User: What surface does this antibody Fv cover on its target, a bacterial HPt domain-containing protein?

Target: MTIVYEIDKELEEIVPAFMNARNKDIELLKNFFAEKNYEEIRSIGHKVKGTAGSYEFMGLSEIGGKMEKAATDHDDASLEKLIVEYEDHVSQIQIKYI

Starting Fv: VH: QVQLQESGPGLVKPSETLSLTCTVSGGSFILKYIYLTWIRQSPGKGLEWIGHIDSDGDTNYNPSLKSRLTISIDTSKTQFSLKLSSVTAADTAIYYCVRGTEFFEFQIWGQGTMVTVSS VL: DIQMTQSPSSLSASVGDRVTITCQASQDIGNNLNWYQQKPGKAPKLLIYDRFYLETGVPSRFSGSGSGTDFTFTISSLQPEDIATYFCQHFDDDTSAFGGGTKVEIK

Backbone model:
């Protein structure tokens, strides 16, 4: 299954670095969750929400916002599901520059 | 590859206006979420962020320089510029034009141009 | 105004040594700190953004950590090509400022 984002051609120069960081976040989120380091999860969620929203990766931005809120609330059940959802989303992204 | 190149006079007299231009080549000039930035470096103050201009023409300036500073953009020439009025010896520095993100990640730098303020 | 205190101002170490540089902010800046390397005669180069994400192509011996007011940059095993001055940079929504720099030399 793939998730296709149609992204402004003007962003082609910066999106690869953005995606590289999002892929690194997968293992960071898992490790921070295992450590119950909610502040670090919140920080990643906030960054994902903002940068993905700015670059029009709106589905990814929504996941970031939900992780930020769940981390703020120390909601382990939601965080466990959201981190899986985040990993699945990021691994399925394909980009079409328009 | 995107490249940035500073140009302008290397010597400026005190009380005059320092004027520099940055030419952007090898890639997109105006990008949403990319900030076209000026940074300077001097022995006395080290690295100092001067200010930036975004794709909408909106600027943010270092408060210590704001009263003397104008950054502008010329899309037809793929250039952006710096004007700093009423210069003193304290404005002597290497001036860099820089392409950064809206999160102040300064990723692409020009080679820098030395500007000396002297009578 | 947020003041950045970077220390030490210079250091000398042997190849293979662990090198640690610190930046302290005058008030809480959250995670908003980047690290740059500048070699003589060249422009600074972004190494680490948002305190610990390595920029593309940066060797894994470089790392960053910290939050709030205290931040650390580490070279796990100093190499000859790491001779440079290193700068921290804080930012907020509309401004940025750099630390004073740390010159790293080989003993």
């Amino acid at each position: 299954m793939t998730i296709v984002y149609e992204i402004d051609k003007e962003l082609e120069e910066i999106v690869p670095a953005f995606m590289n960081a999002r892929n690194k976040d997968i293992e960071l989120l898992k490790n921070f969750f295992a450590e119950k380091n909610y502040e670090e999860i919140r920080s990643i969620g906030h960054k994902v929400k903002g940068t993905a929203g700015s670059y029009e990766f709106m589905g990814l931005s929504e996941i970031g916002g939900k992780m930020e809120k769940a981390a703020t609330d120390h909601d382990d059940a939601s965080l466990e599901k959201l981190i899986v959802e985040y990993e699945d989303h990021v691994s399925q992204i394909q980009i079409k520059y328009i | 590859q995107v490249q940035l190149q500073e140009s302008g006079p290397g010597l400026v007299k005190p009380s005059e206006t320092l004027s520099l231009t940055c030419t952007v080549s090898g890639g997109s000039f105006i990008l949403k979420y990319i900030y076209l930035t000026w940074i300077r470096q001097s022995p006395g103050k080290g690295l100092e962020w001067i200010g930036h201009i975004d794709s909408d023409g909106d600027t943010n300036y270092n408060p210590s320089l704001k009263s003397r500073l104008t950054i502008s953009i010329d899309t037809s020439k793929t250039q952006f510029s710096l004007k700093l009025s009423s210069v003193t010896a304290a404005d002597t520095a290497i001036y860099y034009c820089v392409r950064g993100t809206e999160f102040f990640e300064f990723q692409i730098w020009g080679q820098g141009t030395m500007v000396t303020v002297s009578s | 105004d947020i003041q950045m205190t970077q220390s030490p101002s210079s250091l000398s170490a042997s190849v293979g040594d662990r090198v640690t540089i610190t930046c302290q902010a005058s008030q809480d800046i959250g995670n908003n700190l980047n690290w740059y390397q500048q070699k003589p005669g060249k422009a600074p180069k972004l190494l680490i953004y948002d305190r610990f994400y390595l920029e593309t192509g940066v060797p894994s011996r470089f790392s960053g950590s910290g939050s709030g007011t205290d931040f650390t940059f580490t070279i796990s095993s100093l190499q000859p090509e790491d001779i440079a001055t290193y700068f921290c940079q804080h930012f907020d929504d509309d401004t940025s400022a750099f630390g004073g720099g740390t010159k790293v030399e080989i003993k």

Reply: A mostly helical face that mixes hydrophobic and charged side chains. Structures and binding changes alike come from a model's assessment of each variant's interface, not from measurement. Numbering runs sequentially along each chain, and contact partners are always target residues. Each step modifies the incumbent, the best design so far.

User: Evaluate heavy-chain p.Ser28Lys/p.Leu31Arg/p.Arg99Gly with light-chain p.Tyr49His: better, worse or equivalent? Ser28's backbone hydrogen-bonds to Glu13, Leu31 rests on Glu10, Arg99 salt-bridges Glu13, and Tyr49 grazes Ala17 and Ala21.

Reply: A worse binder, as predicted. The model cannot place it reliably, and no single replacement can be blamed.

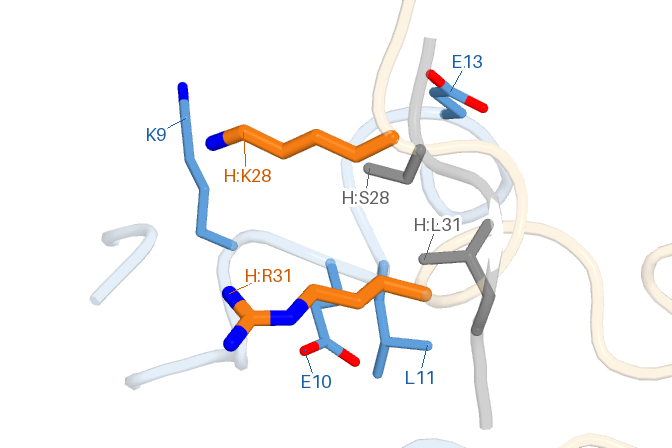
Heavy-chain p.Ser28Lys/p.Leu31Arg overlaid on the earlier pose near Glu10 and Glu13, with old side chains gray, new ones orange and target residues blue. Dashes in these pictures mark polar contacts in a single prediction; a bond that most other predictions lack is treated as absent in the text.

User: Will the target be bound less tightly after light-chain p.Arg51Tyr? Arg51 salt-bridges Glu40.

Reply: Yes, less tightly in the prediction, with no dependable pose. A bulky neutral ring probably partners that carboxylate poorly.

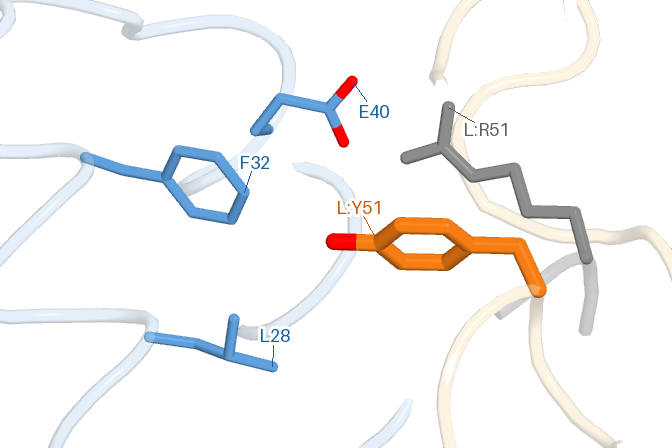
Light-chain p.Arg51Tyr beside Leu28, Phe32 and Glu40.

User: Does heavy-chain p.Ser28Arg/p.Lys32Arg/p.Tyr33Val make the binder less sticky? Ser28 bonds to Glu13, Lys32 salt-bridges Glu56, and Tyr33 lies against Ser54 and Tyr55, hydrogen-bonding to Ser54's backbone.

Reply: No, it is predicted to be stickier and becomes the incumbent. Arg28 leans on Glu10, Arg32 keeps the salt bridge, and Val33 keeps the packing without the hydrogen bond. Arginines may suit this acidic edge, though the credit is shared.

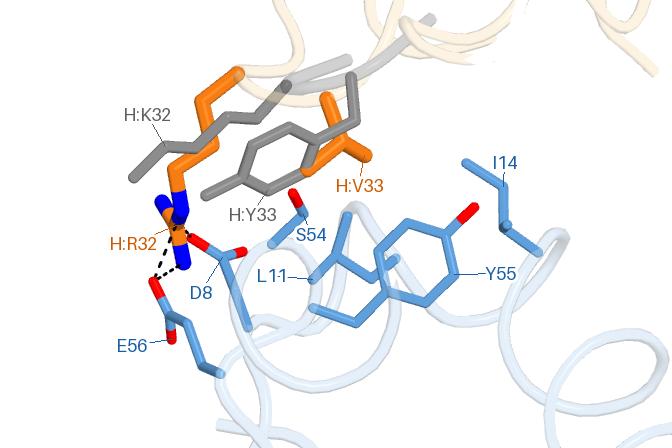
Heavy-chain p.Lys32Arg/p.Tyr33Val near Ser54, Tyr55 and Glu56.

User: How does heavy-chain p.Ile30Leu/p.Leu31Ile/p.Arg32Lys with light-chain p.Tyr53Thr compare? Ile30 grazes Glu10, Leu31 packs there, and Arg32 pairs with Glu56. Tyr53 covers Ala21, Lys24 and Asp25, hydrogen-bonding to the last.

Reply: Predicted binding is worse. Leu30 loses contact, Ile31 shifts to Leu11, Lys32 only brushes Ser54, and Thr53 retains just Ala21. Threonine's shorter reach may contribute.

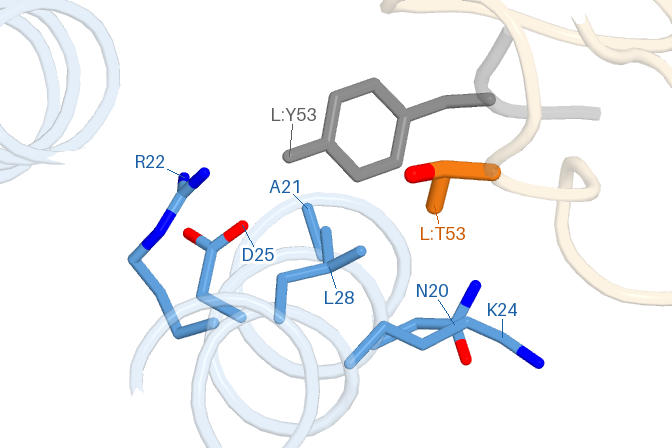
Light-chain p.Tyr53Thr near Ala21, Lys24 and Asp25.

User: Does binding loosen with heavy-chain p.Ile34Val and light-chain p.Tyr49Lys/p.Tyr53Asn? Ile34 meets Ile14, Tyr49 skims Ala17 and Ala21, and Tyr53 spans Ala21, Lys24 and Asp25.

Reply: Yes, it is predicted to loosen greatly. No trustworthy pose emerges; losing nonpolar surface at three positions is a plausible cause.

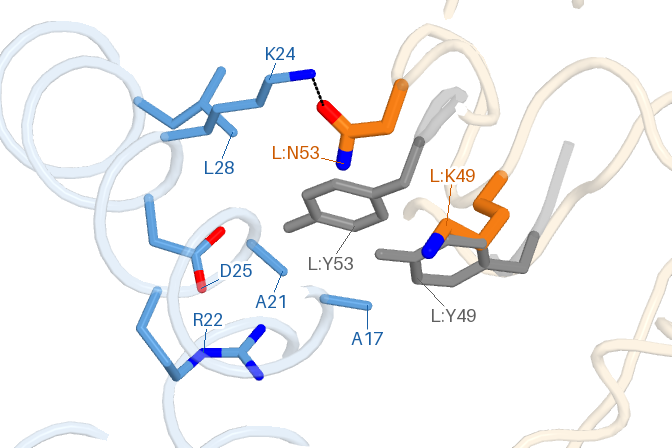
Light-chain p.Tyr49Lys/p.Tyr53Asn near Ala17, Ala21 and Asp25.

User: Is the binder less sticky with heavy-chain p.Arg32Lys alone? Arg32 salt-bridges Glu56.

Reply: No, about equally sticky in the model, so the incumbent stays. Lys32 holds no steady contact, but heavy-chain Arg28 gains a salt bridge to Glu10, perhaps compensating. This replacement alone probably does not explain step four.

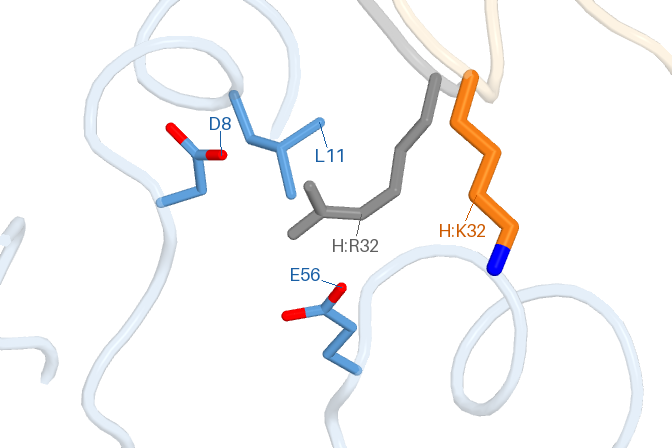
Heavy-chain p.Arg32Lys near Asp8, Leu11 and Glu56.

User: Evaluate heavy-chain p.Arg28Gly/p.Ile108Phe with light-chain p.Tyr49Phe/p.Tyr53Asn. Arg28 rests on Glu10, Ile108 grazes Glu13, Tyr49 skims Ala17 and Ala21, and Tyr53 spans Ala21, Lys24 and Asp25.

Reply: A worse binder, by prediction. Phe108 reaches Ile14 and Phe49 settles on Ala21, but Gly28 and Asn53 merely brush Glu10 and Lys24, respectively. Heavy-chain Glu102 also loses its hydrogen bond to Ser54. The new packing apparently cannot cover these losses.

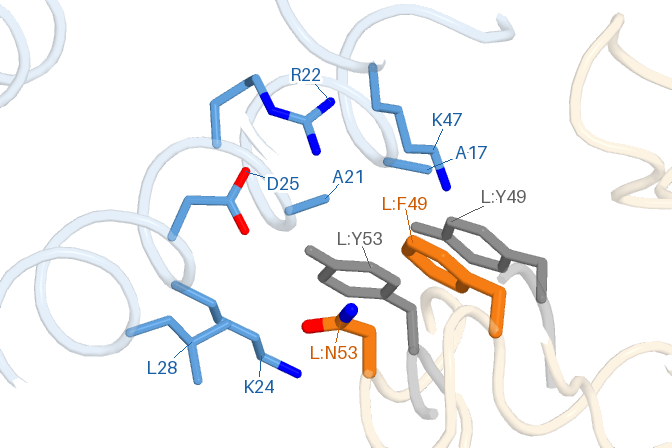
Light-chain p.Tyr49Phe/p.Tyr53Asn near Ala21, Lys24 and Asp25.

User: Will binding be less tight after heavy-chain p.Leu31Gly/p.Arg32Leu with light-chain p.Tyr53Ile? Leu31 touches Glu10, Arg32 pairs with Glu56, and Tyr53 packs along the helix while bonding to Asp25.

Reply: Yes, far less tight as modelled, and the placement is uncertain. Packing, a charge and a hydrogen-bond donor disappear together, and any could matter.

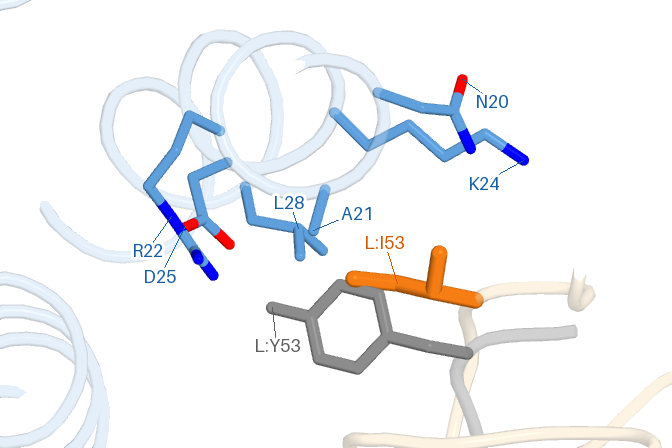
Light-chain p.Tyr53Ile near Lys24, Asp25 and Leu28.

User: Does stickiness drop with heavy-chain p.Ile34Arg and light-chain p.Tyr49His/p.Arg51Phe? Ile34 meets Ile14, Tyr49 skims the two alanines, and Arg51 pairs with Glu40.

Reply: Yes, predicted stickiness drops sharply, leaving no reliable pose. A charge facing hydrophobic Ile14 and a nonpolar ring facing Glu40 both look mismatched.

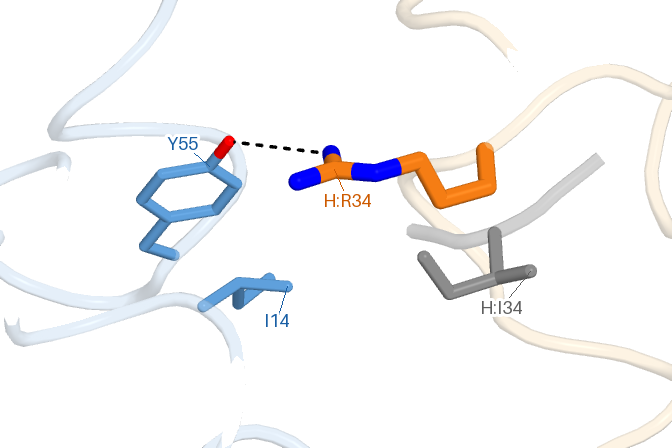
Heavy-chain p.Ile34Arg near Ile14 and Tyr55.

User: Better, worse or equivalent with heavy-chain p.Ile30Lys/p.Ile108Val and light-chain p.Tyr49Leu/p.Tyr53Phe? The first three old residues lightly touch Glu10, Glu13 and the alanines, respectively; Tyr53 bonds to Asp25.

Reply: Far worse in the prediction, with no settled pose. Phenylalanine lacks the hydroxyl for Asp25, a possible factor among four changes.

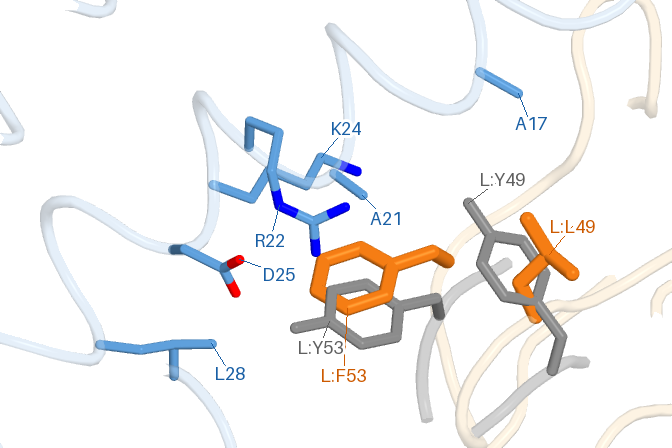
Light-chain p.Tyr49Leu/p.Tyr53Phe near Ala17, Ala21 and Asp25.

User: Will the target be held less tightly after heavy-chain p.Phe104Ser? Phe104 has no steady target contact.

Reply: No, far more tightly by prediction, making this the incumbent. Ser104 makes no steady contact either. Elsewhere in the heavy chain, Thr101 gains Ile14, Phe103 gains Tyr55 and Arg28 salt-bridges Glu10, while Glu102 loses Ser54. Removing the ring may let the CDR-H3 loop seat better.

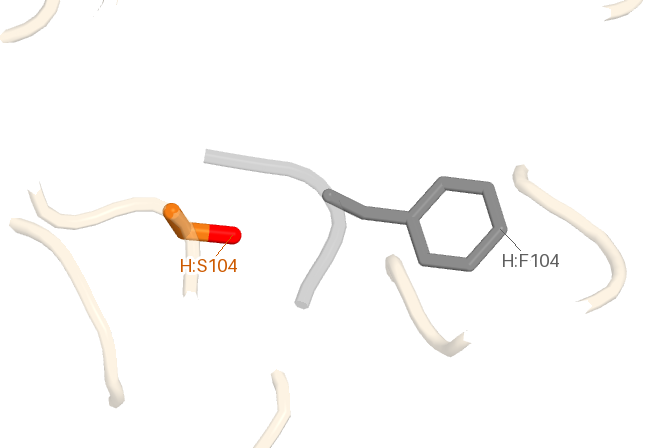
Heavy-chain p.Phe104Ser, with the old binder overlaid on the new pose and no target residue close enough to draw.

User: Is it less sticky with heavy-chain p.Leu31Val/p.Val33Leu and light-chain p.Asn31Thr? Leu31 rests on Glu10, Val33 on Ser54 and Tyr55, and Asn31 hydrogen-bonds to Ser43.

Reply: No, stickier as modelled, and it becomes the incumbent. Val31 keeps Glu10, Leu33 adds Ile14, and Thr31 skims Ser43 and Lys47. Heavy-chain Phe106 also gains Ile14. Fuller burial of that isoleucine may outweigh losing heavy-chain Arg28's salt bridge and some light-chain packing on Leu28 and Phe32.

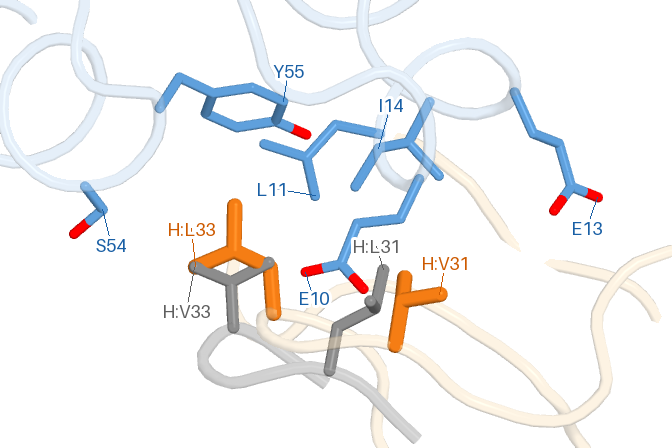
Heavy-chain p.Leu31Val/p.Val33Leu near Glu10, Ile14, Ser54 and Tyr55.

User: Evaluate heavy-chain p.Leu36Asn with light-chain p.Arg51His/p.Phe52Ile/p.Asp93Gly. Arg51 bonds to Glu40 and Ser43, Phe52 sits on Leu28, and the other two lack steady contacts.

Reply: A better predicted binder, and the new incumbent. His51 packs against and hydrogen-bonds to Glu40, Ile52 reaches both Leu28 and Phe32, and Asn36 and Gly93 stay out of contact. In the heavy chain, Val31 moves to Ile14, Val2 gains Glu13 and Arg32 gains Glu10, while Arg99 loses Glu13 and Thr101 loses Ile14. Improved hydrophobic fit may help, but no replacement is isolated.

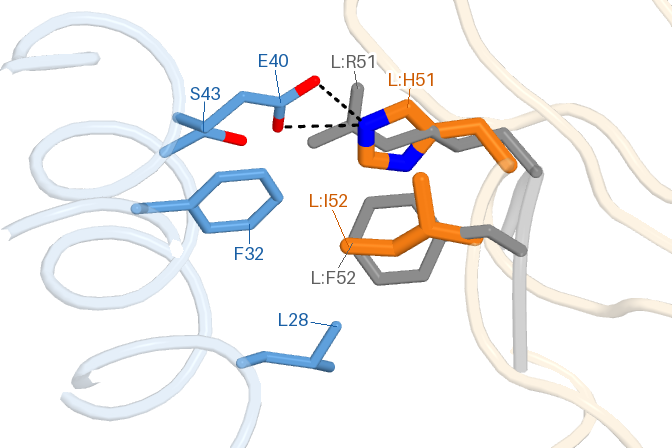
Light-chain p.Arg51His/p.Phe52Ile near Leu28, Phe32, Glu40 and Ser43.

User: Does binding loosen after heavy-chain p.Gly27Tyr/p.Glu105Asp with light-chain p.Tyr53His? Gly27 grazes Glu13. Glu105 now lies against Ala17 and Tyr55, bonding to the latter; Tyr53 covers Lys24, Asp25 and Leu28, bonding to Asp25.

Reply: Yes, the model has it much looser. Tyr27 makes no steady contact. Asp105 and His53 keep their hydrogen bonds but lose their packing, suggesting those bonds alone are insufficient.

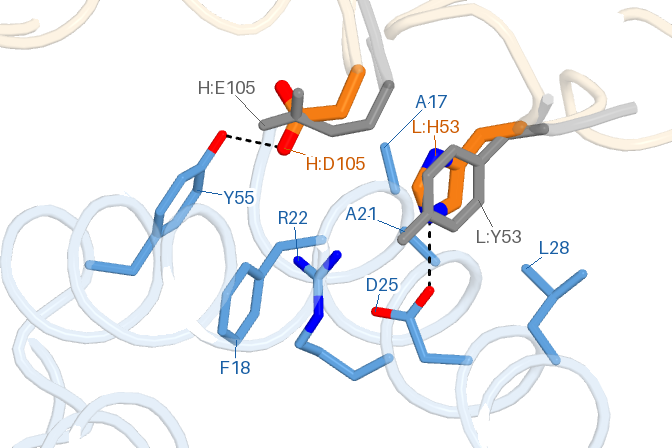
Heavy-chain p.Glu105Asp and light-chain p.Tyr53His near Ala17, Asp25, Leu28 and Tyr55.

User: Does heavy-chain p.Arg28Pro/p.Phe106Ile with light-chain p.His51Arg reduce stickiness? Arg28 rests on Glu10, Phe106 covers Glu13, Ile14 and Ala17, and His51 bonds to Glu40.

Reply: Yes, predicted stickiness falls steeply. Pro28 only grazes Glu13, Ile106 misses Ala17, and heavy-chain Val2, Val31 and Arg32 lose contacts. Arg51 restores the Glu40 salt bridge, which apparently cannot offset the looser heavy-chain fit.

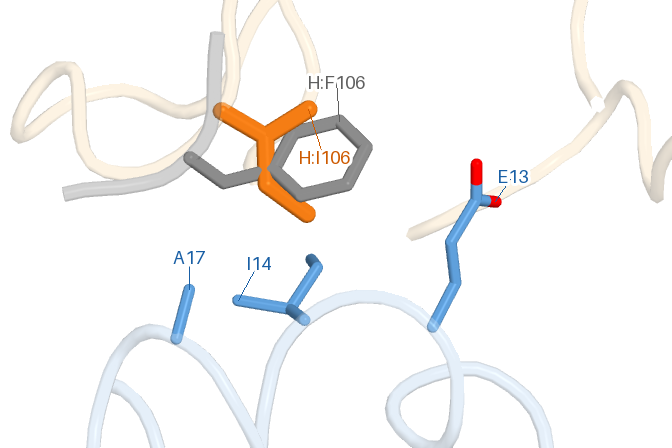
Heavy-chain p.Phe106Ile against Glu13, Ile14 and Ala17.

User: Which design is best overall, and what does this target want?

Reply: The design from step thirteen, which also carries the replacements from steps three, eleven and twelve. It has a confidently modelled interface and is predicted to bind far better than the start.

Final Fv: VH: QVQLQESGPGLVKPSETLSLTCTVSGGRFIVRLIYNTWIRQSPGKGLEWIGHIDSDGDTNYNPSLKSRLTISIDTSKTQFSLKLSSVTAADTAIYYCVRGTEFSEFQIWGQGTMVTVSS VL: DIQMTQSPSSLSASVGDRVTITCQASQDIGTNLNWYQQKPGKAPKLLIYDHIYLETGVPSRFSGSGSGTDFTFTISSLQPEDIATYFCQHFDGDTSAFGGGTKVEIK

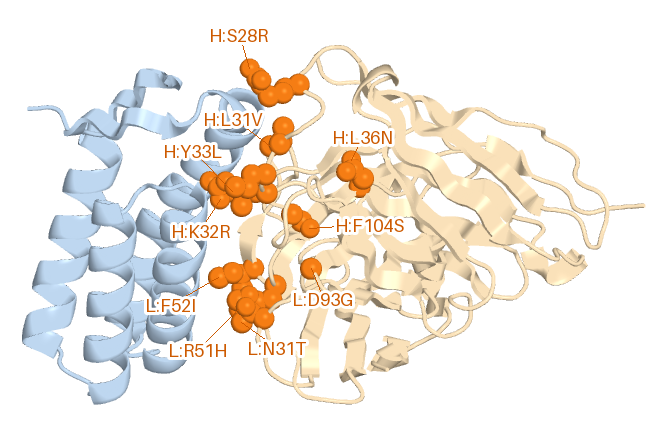
The final complex, with the target pale blue, the binder pale orange and side chains that differ from the start as orange spheres.

The predictions favor hydrophobic heavy-chain side chains around the target's Ile14: Val31, Leu33, Ile34 and Phe106. Heavy-chain Phe103 covers Lys47 and Thr51, Glu105 reaches Tyr55, and arginines at 28 and 32 meet the acidic edge. Serine at heavy-chain 104 is the only gain traced to one replacement.

In the light chain, they favor Tyr53 for packing plus a hydrogen bond to Asp25, Ile52 against Leu28 and Phe32, a polar partner for Glu40 at 51, and Asp50 opposite Lys47.

They disfavor phenylalanine at heavy-chain 104 and tyrosine at light-chain 51. Replacing light-chain Tyr49 or Tyr53, or heavy-chain Ile34, Glu105 or Phe106, also looks risky, though those changes come only in combinations.